# Nanobody substitutions against a DUF1825 domain-containing protein

The target is a DUF1825 domain-containing protein from Caudoviricetes.

Target sequence: MSDFFKNEMVRGDIQEMAELQQYCMRAMMTFPALSPEKQYEYFDVLMTLIEKQKIFYTRLTLSDDEEAKEMLKSMRDGALLLGAEPGENLLEMFDDLLTKVEKMRAEAQRRMDA

Starting nanobody, numbered sequentially like the target: EVQLVESGGGLVQPGGSLRLSCAASGFLLELIPSIGWVRRAPGKGEELVARLAIFLDRTSYADSVKGRFTISADISKNTAYLQMNSLRVEDTAVYYCARGSSFLLFGGGPLDYWGQGTLVTVSS

In silico complex, binder last:
């Protein structure tokens, strides 16, 4: 395990992202049966997950660590599979995703208020 | 219950076309990170053929199918599609629909769920 991945804050963020992702996967499976309040909670947790991924991405870009560089390359390759252009700024993709999920959360909020 | 049901496979001549369908139930396609098509030819490993990142409205394709295959979705029918044109003998495979399990950071990772598959045979 490299110095980057030995960092306690880095390890904590990775674990938290894994827990949030697991929650989101389970909630997606039952989403139509969720109450309006739980649907709102789903989008709120999803936004938190995406924000943490964006921060983690930024840490990878600032690191000289070899394992961090390997993960960054893997993440960029994965973005190409999701339709990114070569050399595209992934921060813009994170922001676009956050904007779209925020609209869905706002719609869920309206259902709660009805 | 969560299901992905593929259909539309069959026997076709080289140069022909097929449209595969993937009907989802138990979850909403518009809420998942991505939906994709994977194929497995006899004696070969898995190949990710196409992926649609619905939230981002972005697509990606394997080099072997670019320009010939198109992935799409009809959110109102909760169904994804793979339009396959200019089919070749090497496209012969069982085609599986699968969903992505994570957003962006891990979104290129393994697919979370597999349907039963639909056989496409391209033969003269």
């Amino acid at each position: 395990m490299s110095d980057f991945f030995k960092n306690e804050m880095v390890r904590g963020d990775i674990q938290e992202m894994a827990e949030l992702q697991q929650y989101c996967m389970r909630a997606m499976m039952t989403f139509p049966a969720l109450s309006p309040e739980k649907q709102y909670e789903y989008f709120d947790v999803l936004m938190t997950l995406i924000e943490k991924q964006k921060i983690f991405y930024t840490r990878l870009t600032l690191s000289d660590d070899e394992e961090a560089k390997e993960m960054l390359k893997s993440m960029r390759d994965g973005a190409l599979l999701l339709g990114a252009e070569p050399g595209e700024n992934l921060l813009e993709m994170f922001d676009d995703l956050l904007t779209k999920v925020e609209k869905m959360r706002a719609e869920a909020q309206r259902r709660m208020d009805a | 219950e969560v299901q992905l049901v593929e259909s539309g496979g069959g026997l076709v001549q080289p140069g022909g076309s097929l449209r595969l369908s993937c009907a989802a139930s138990g979850f909403l396609l518009e809420l998942i990170p991505s939906i994709g098509w994977v194929r497995r030819a006899p004696g070969k490993g898995e190949e990710l053929v196409a992926r649609l990142a619905i939230f981002l409205d972005r697509t990606s394709y394997a080099d072997s199918v670019k320009g010939r295959f198109t992935i799409s979705a009809d959110i109102s029918k909760n169904t994804a599609y793979l339009q396959m044109n200019s089919l070749r003998v090497e496209d012969t495979a069982v085609y599986y629909c699968a969903r992505g399990s994570s957003f962006l950071l891990f979104g290129g990772g393994p697919l979370d769920y597999w349907g039963q598959g639909t056989l496409v045979t391209v033969s003269s």

All structures and binding outcomes here are computational estimates, and none has been measured.

## CDR1 and the CDR2 salt bridge

What does I32V do in the binder's CDR1?

Prediction: The candidate ranks better than the starting design and becomes the reference, the design on which later substitutions are made and judged. Valine is one carbon shorter than isoleucine but still rests against target M28. Elsewhere, binder L105 gains a backbone hydrogen bond to target Q53 and leaves target F56, while binder P33 loses target M28. The benefit may come from this resettling.

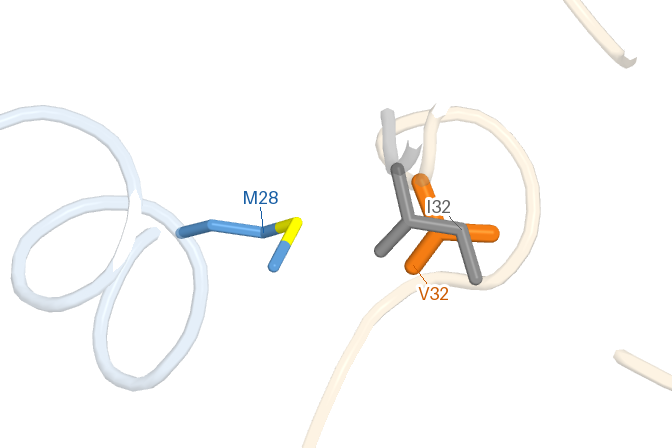
I32V beside target M28, with the old side chain in gray, the new one in orange and the target in blue. These views use one predicted model apiece and draw its polar contacts as dashes; the text follows the consensus of the predictions, so the two can differ.

How does R58T in CDR2 fare?

Prediction: Computed binding goes down, so the reference keeps R58. This arginine forms a salt bridge with target E88 and lies against target M93. Threonine, short and uncharged, only grazes target L82. Losing both the charge pairing and the reach is the likely cost.

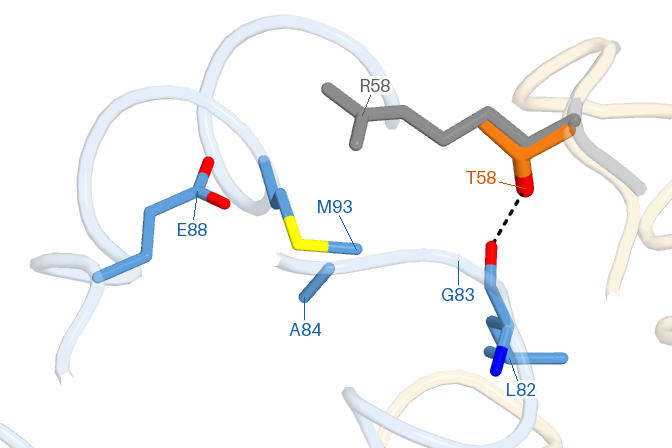
R58T with target L82, G83, A84, E88 and M93.

What follows from F27L in CDR1?

Prediction: Predicted affinity rises, and F27L is carried forward. The phenylalanine has no lasting contact with the target, whereas the smaller leucine finds a hydrophobic partner in target M28. Binder V2, L28 and E30 also pick up target M29, F31 and M104, respectively. These gains appear to outweigh the loss of some CDR3 contacts with target Q21 and Q53.

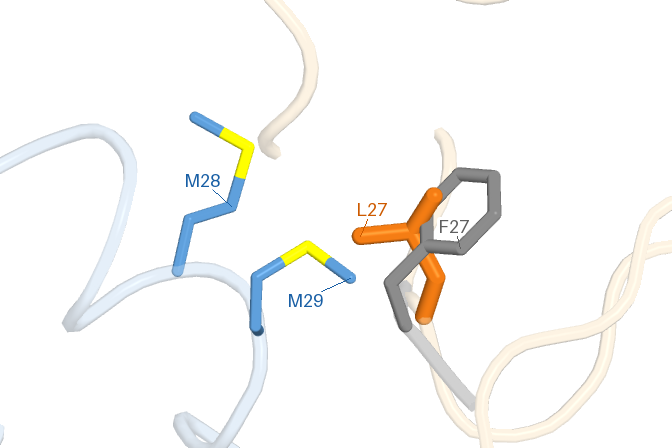
F27L beside target M28 and M29.

What happens with P33Y, further along CDR1?

Prediction: The candidate ranks far worse and is set aside. Binder P33 sits against target M25 and M28, but with tyrosine there the complex cannot be modelled reliably. The large ring may not fit, or the loop may need proline's constraint on the backbone.

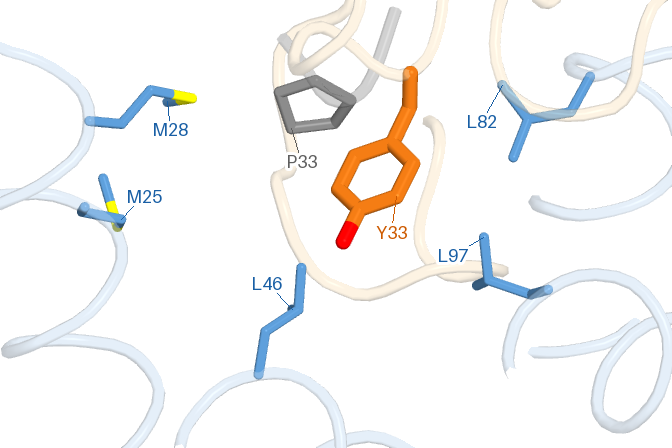
P33Y with target M25, M28, L46, L82 and L97.

How does V32F in CDR1 compare with the reference?

Prediction: Predicted affinity falls, and V32 stays. Valine touches target M28, while phenylalanine finds no stable partner and the binder shifts position. Some contacts form, including binder R51 with target L81, but binder E30, P33 and R58 lose target M104, M28 and M93, respectively. With valine ahead of both isoleucine and phenylalanine, this site seems to suit a compact side chain.

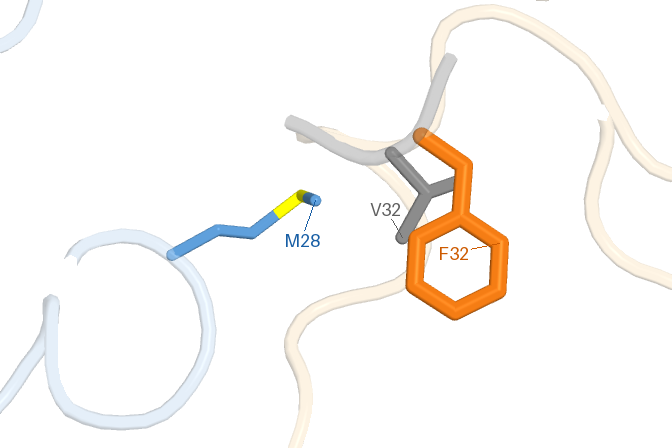
V32F beside target M28.

## CDR3

What does Y113F do at the end of CDR3?

Prediction: The ranking is about the same, and the reference keeps Y113. Either ring lies against target M29, which suggests that the tyrosine hydroxyl adds little to this nonpolar contact.

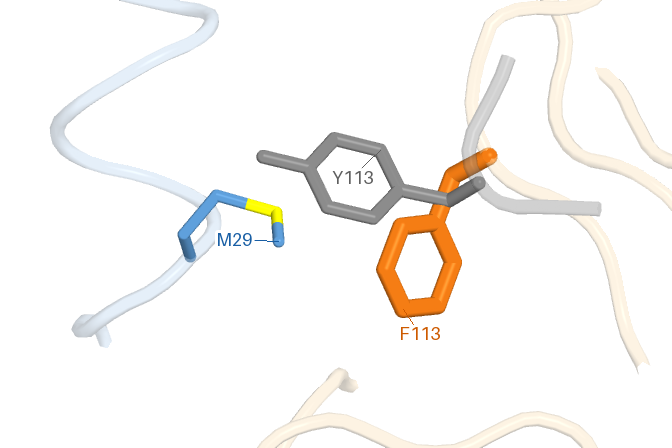
Y113F beside target M29.

What happens when L105P and G107S are made together in CDR3?

Prediction: Computed binding goes down sharply, and neither substitution is kept. Binder L105 contacts target Q53 and M75, whereas proline meets target F94 instead. Binder position 107 only skims the target, near G78, as either glycine or serine. Binder R58 also loses a hydrogen bond to the backbone of target G83. Proline restricts the backbone and removes its amide hydrogen, and replacing glycine reduces flexibility, so either substitution could distort the loop.

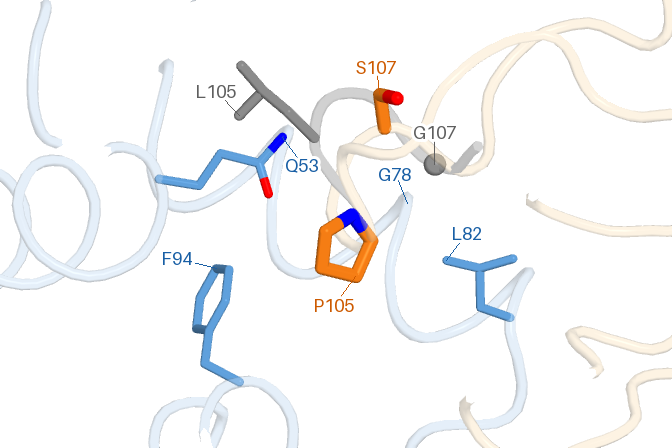
L105P and G107S with target Q53, G78, L82 and F94, the old binder overlaid on the new pose.

How does F103Q in CDR3 fare?

Prediction: This candidate ranks far worse, so F103 remains. The phenylalanine ring nestles against hydrophobic target residues M28 and L46. Glutamine gives up that packing and makes a backbone hydrogen bond to target Q53. Binder V2, L27 and E30 lose their contacts too, although binder L104 and L105 gain some. The new interactions apparently cannot replace a well-packed ring.

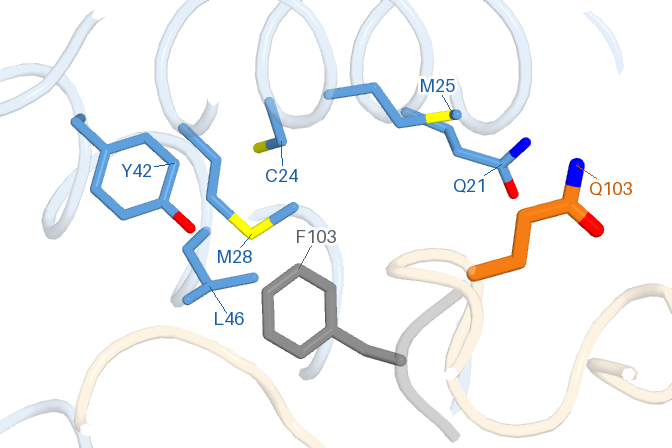
F103Q among target Q21, C24, M25, M28, Y42 and L46.

What about F103R at the same position?

Prediction: Predicted affinity decreases greatly, and the reference is unchanged. In place of phenylalanine's fit against target M28 and L46, the arginine candidate has no dependable binding geometry. Arginine is large too, but putting its charge among nonpolar side chains is probably costly.

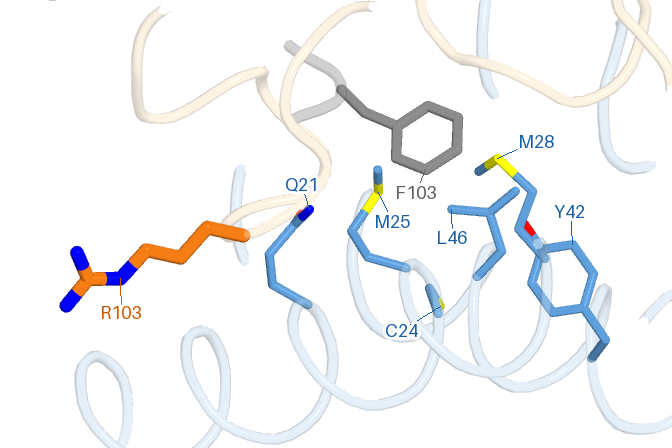
F103R laid onto the earlier design's pose, with target Q21, C24, M25, M28, Y42 and L46.

## The loops around target L82, M93 and L97

What does L56D do in CDR2?

Prediction: Computed binding holds roughly level, and L56 is retained. Leucine lies against target M93, D96 and L97, while aspartate merely brushes target K100. Binder S102 and F103 gain hydrogen bonds to target Q21, even as some packing on target M28 and L82 disappears. The gains may offset the losses, or the leucine may matter less than its contacts suggest.

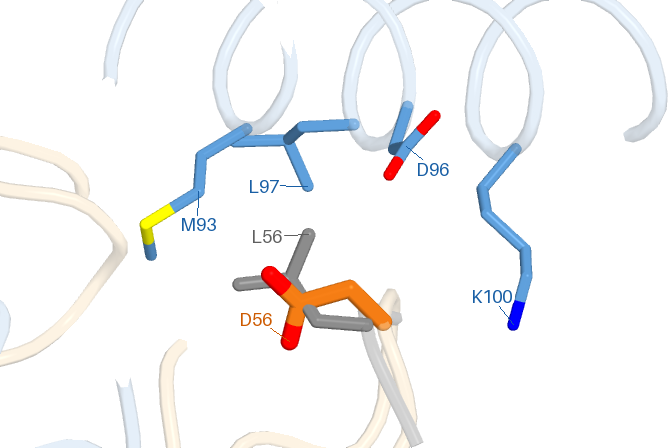
L56D with target M93, D96, L97 and K100.

How does F106L in CDR3 compare?

Prediction: Predicted affinity increases, making this candidate the reference. Phenylalanine contacts target M71, whereas leucine settles against target M93 and F94. The backbone of binder F103 gains hydrogen bonds to target Q21 and Q53, although binder L27 and P33 lose target M28. The smaller, branched side chain plausibly fits this hydrophobic patch in a way that lets the loop seat better.

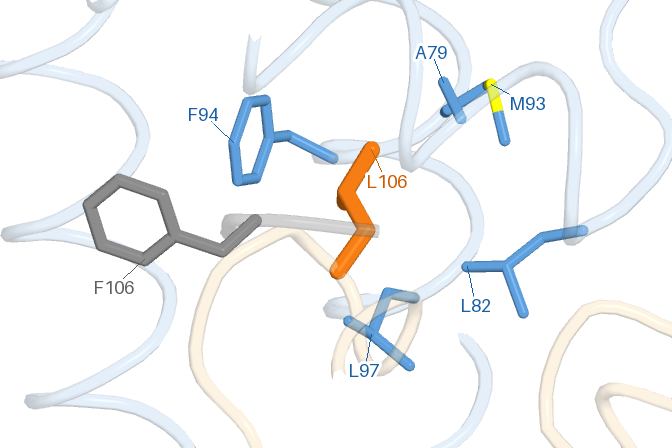
F106L with target A79, L82, M93, F94 and L97, the old binder overlaid on the new pose.

What follows from T59S in CDR2?

Prediction: The candidate ranks about level with the reference, which keeps T59. Both side chains make only glancing contact with target L82 and G83, so threonine's extra methyl group seems to do little for the interface.

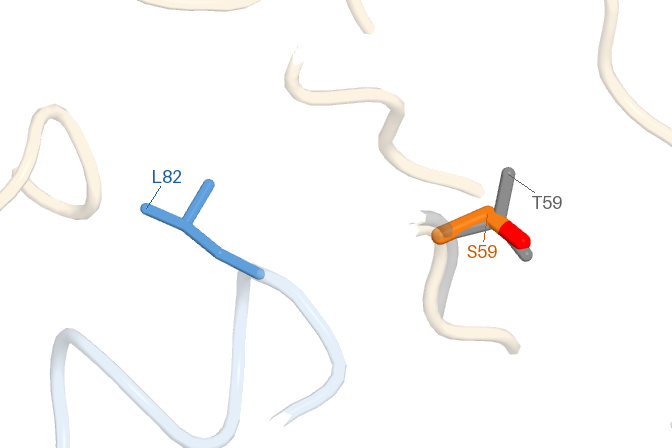
T59S beside target L82.

What do L28I in CDR1 and A53F in CDR2 do together?

Prediction: Computed binding goes up, and both substitutions enter the reference. Isoleucine keeps leucine's contacts with target F31 and P32. At binder position 53, alanine reaches only target L82, while phenylalanine spans target L82, M93 and L97. Binder R51 gains target L81 and binder L106 gains a backbone hydrogen bond to target Q53, with a few packing contacts lost elsewhere. Fuller coverage of the hydrophobic patch is a plausible explanation, but neither substitution is tested alone, so the gain belongs to the pair.

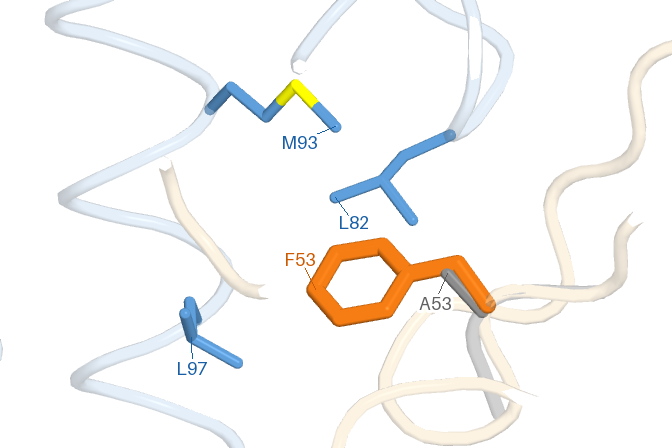
A53F with target L82, M93 and L97.

How does L56F in CDR2 fare?

Prediction: Predicted affinity falls steeply, and L56 stays. Leucine contacts target M93, D96 and L97, but the phenylalanine candidate cannot be placed on the target with confidence. Since aspartate is tolerated here in an earlier reference, bulk is a likelier problem than the loss of leucine. Binder F53 now also lies on target M93 and L97, and a second ring may crowd it.

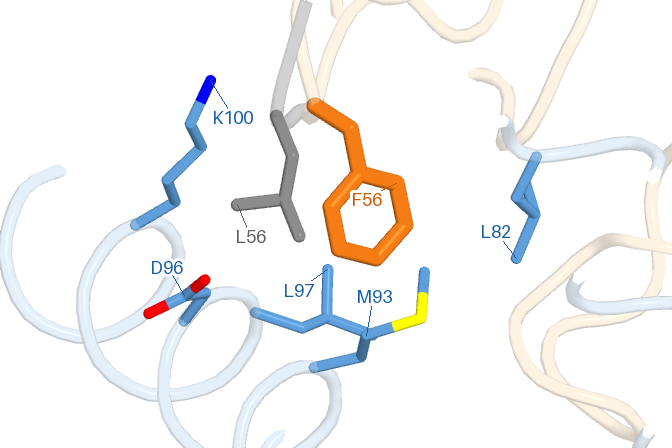
L56F with target L82, M93, D96, L97 and K100.

## CDR3 at target Q53, and the end of CDR1

What does L105Q do in CDR3?

Prediction: Predicted affinity is essentially unchanged, so the reference keeps L105. Glutamine preserves both the backbone hydrogen bond to target Q53 and the contact with target M75. A backbone bond does not need a particular side chain, and glutamine's methylene groups can presumably stand in for leucine. This tolerance hints that the earlier L105P and G107S result has more to do with loop shape than with losing leucine.

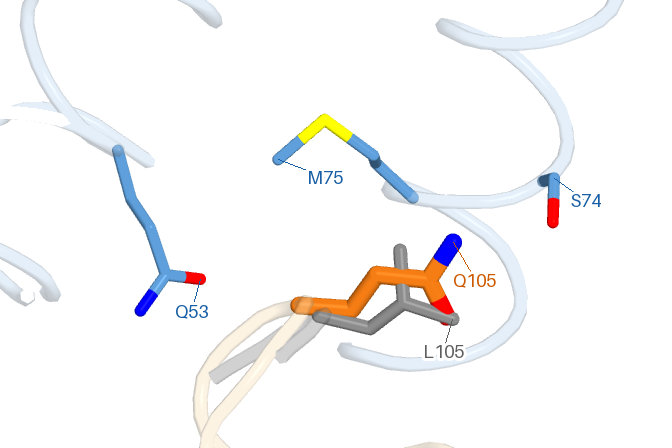
L105Q with target Q53, S74 and M75.

What happens with F103S in CDR3?

Prediction: The candidate ranks far worse and is dropped. In the reference, binder F103 fits against target C24, M25 and L46 while its backbone hydrogen-bonds to target Q21 and Q53. With serine, no trustworthy pose emerges. Glutamine, arginine and serine differ in size and charge yet all rank far worse, which points to a need for hydrophobic bulk here.

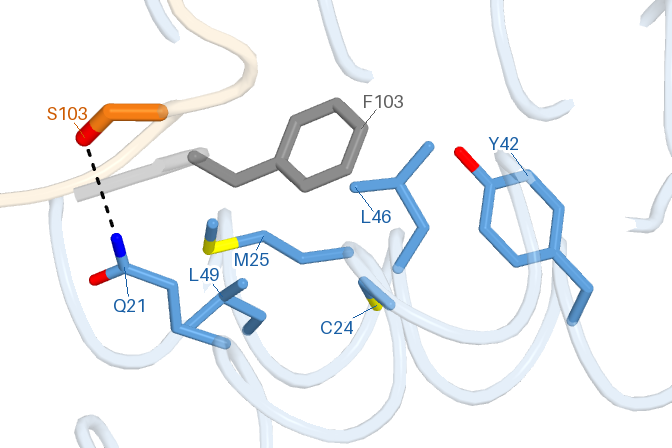
F103S among target Q21, C24, M25, Y42, L46 and L49.

How does S34T in CDR1 compare?

Prediction: Predicted affinity decreases, and S34 is retained. Serine and threonine both scarcely reach target L82, so the local contacts do not explain the result. The effect may be indirect: binder S102 loses its hydrogen bond to target Q21, and binder P33 and L56 lose target M25 and L97, although binder L31 and F55 gain contacts.

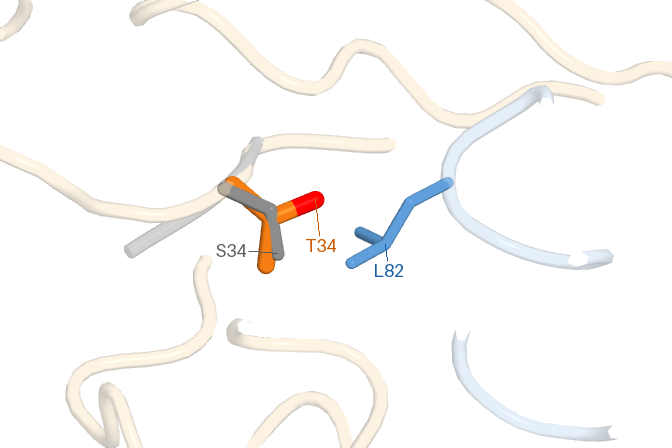
S34T beside target L82.

## The whole interface

The best design overall carries F27L, L28I, I32V, A53F and F106L. It ranks far better than the starting nanobody, and its interface is predicted with confidence.

Final sequence: EVQLVESGGGLVQPGGSLRLSCAASGLILELVPSIGWVRRAPGKGEELVARLFIFLDRTSYADSVKGRFTISADISKNTAYLQMNSLRVEDTAVYYCARGSSFLLLGGGPLDYWGQGTLVTVSS

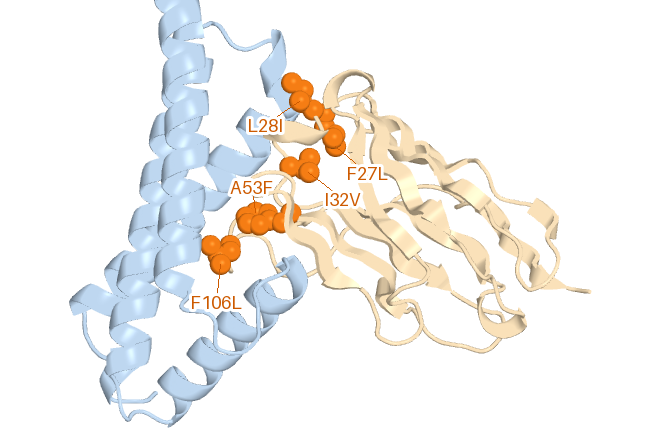
The final complex, with the target in pale blue, the binder in pale orange and the side chains that differ from the start as orange spheres.

The predictions favor a binder that covers the hydrophobic faces of the target's helices and adds a few well-placed polar links. In CDR3, they call for a large hydrophobic side chain at binder position 103, where phenylalanine meets target C24, M25 and L46. They prefer leucine to phenylalanine at binder position 106, against target M93 and F94. The favored loop shape lets the backbones of binder F103, L105 and L106 hydrogen-bond to target Q53, and binder S102 and F103 to target Q21.

In CDR2, the predictions favor binder R58 for its salt bridge with target E88. Binder F53, favored together with I28, covers target L82, M93 and L97. Binder F55 adds contacts with target L97, K100 and M104, though no candidate tests it. In CDR1, compact side chains do best: leucine at 27, valine at 32 against target M28, proline at 33 against target M25, and serine at 34.

The binder tolerates L56D, T59S, L105Q and Y113F individually, without predicted gain. The predictions argue against polar or charged residues at binder position 103, aromatic rings at 32, 33 or 56, threonine at 34 or 58, and the pairing of L105P with G107S.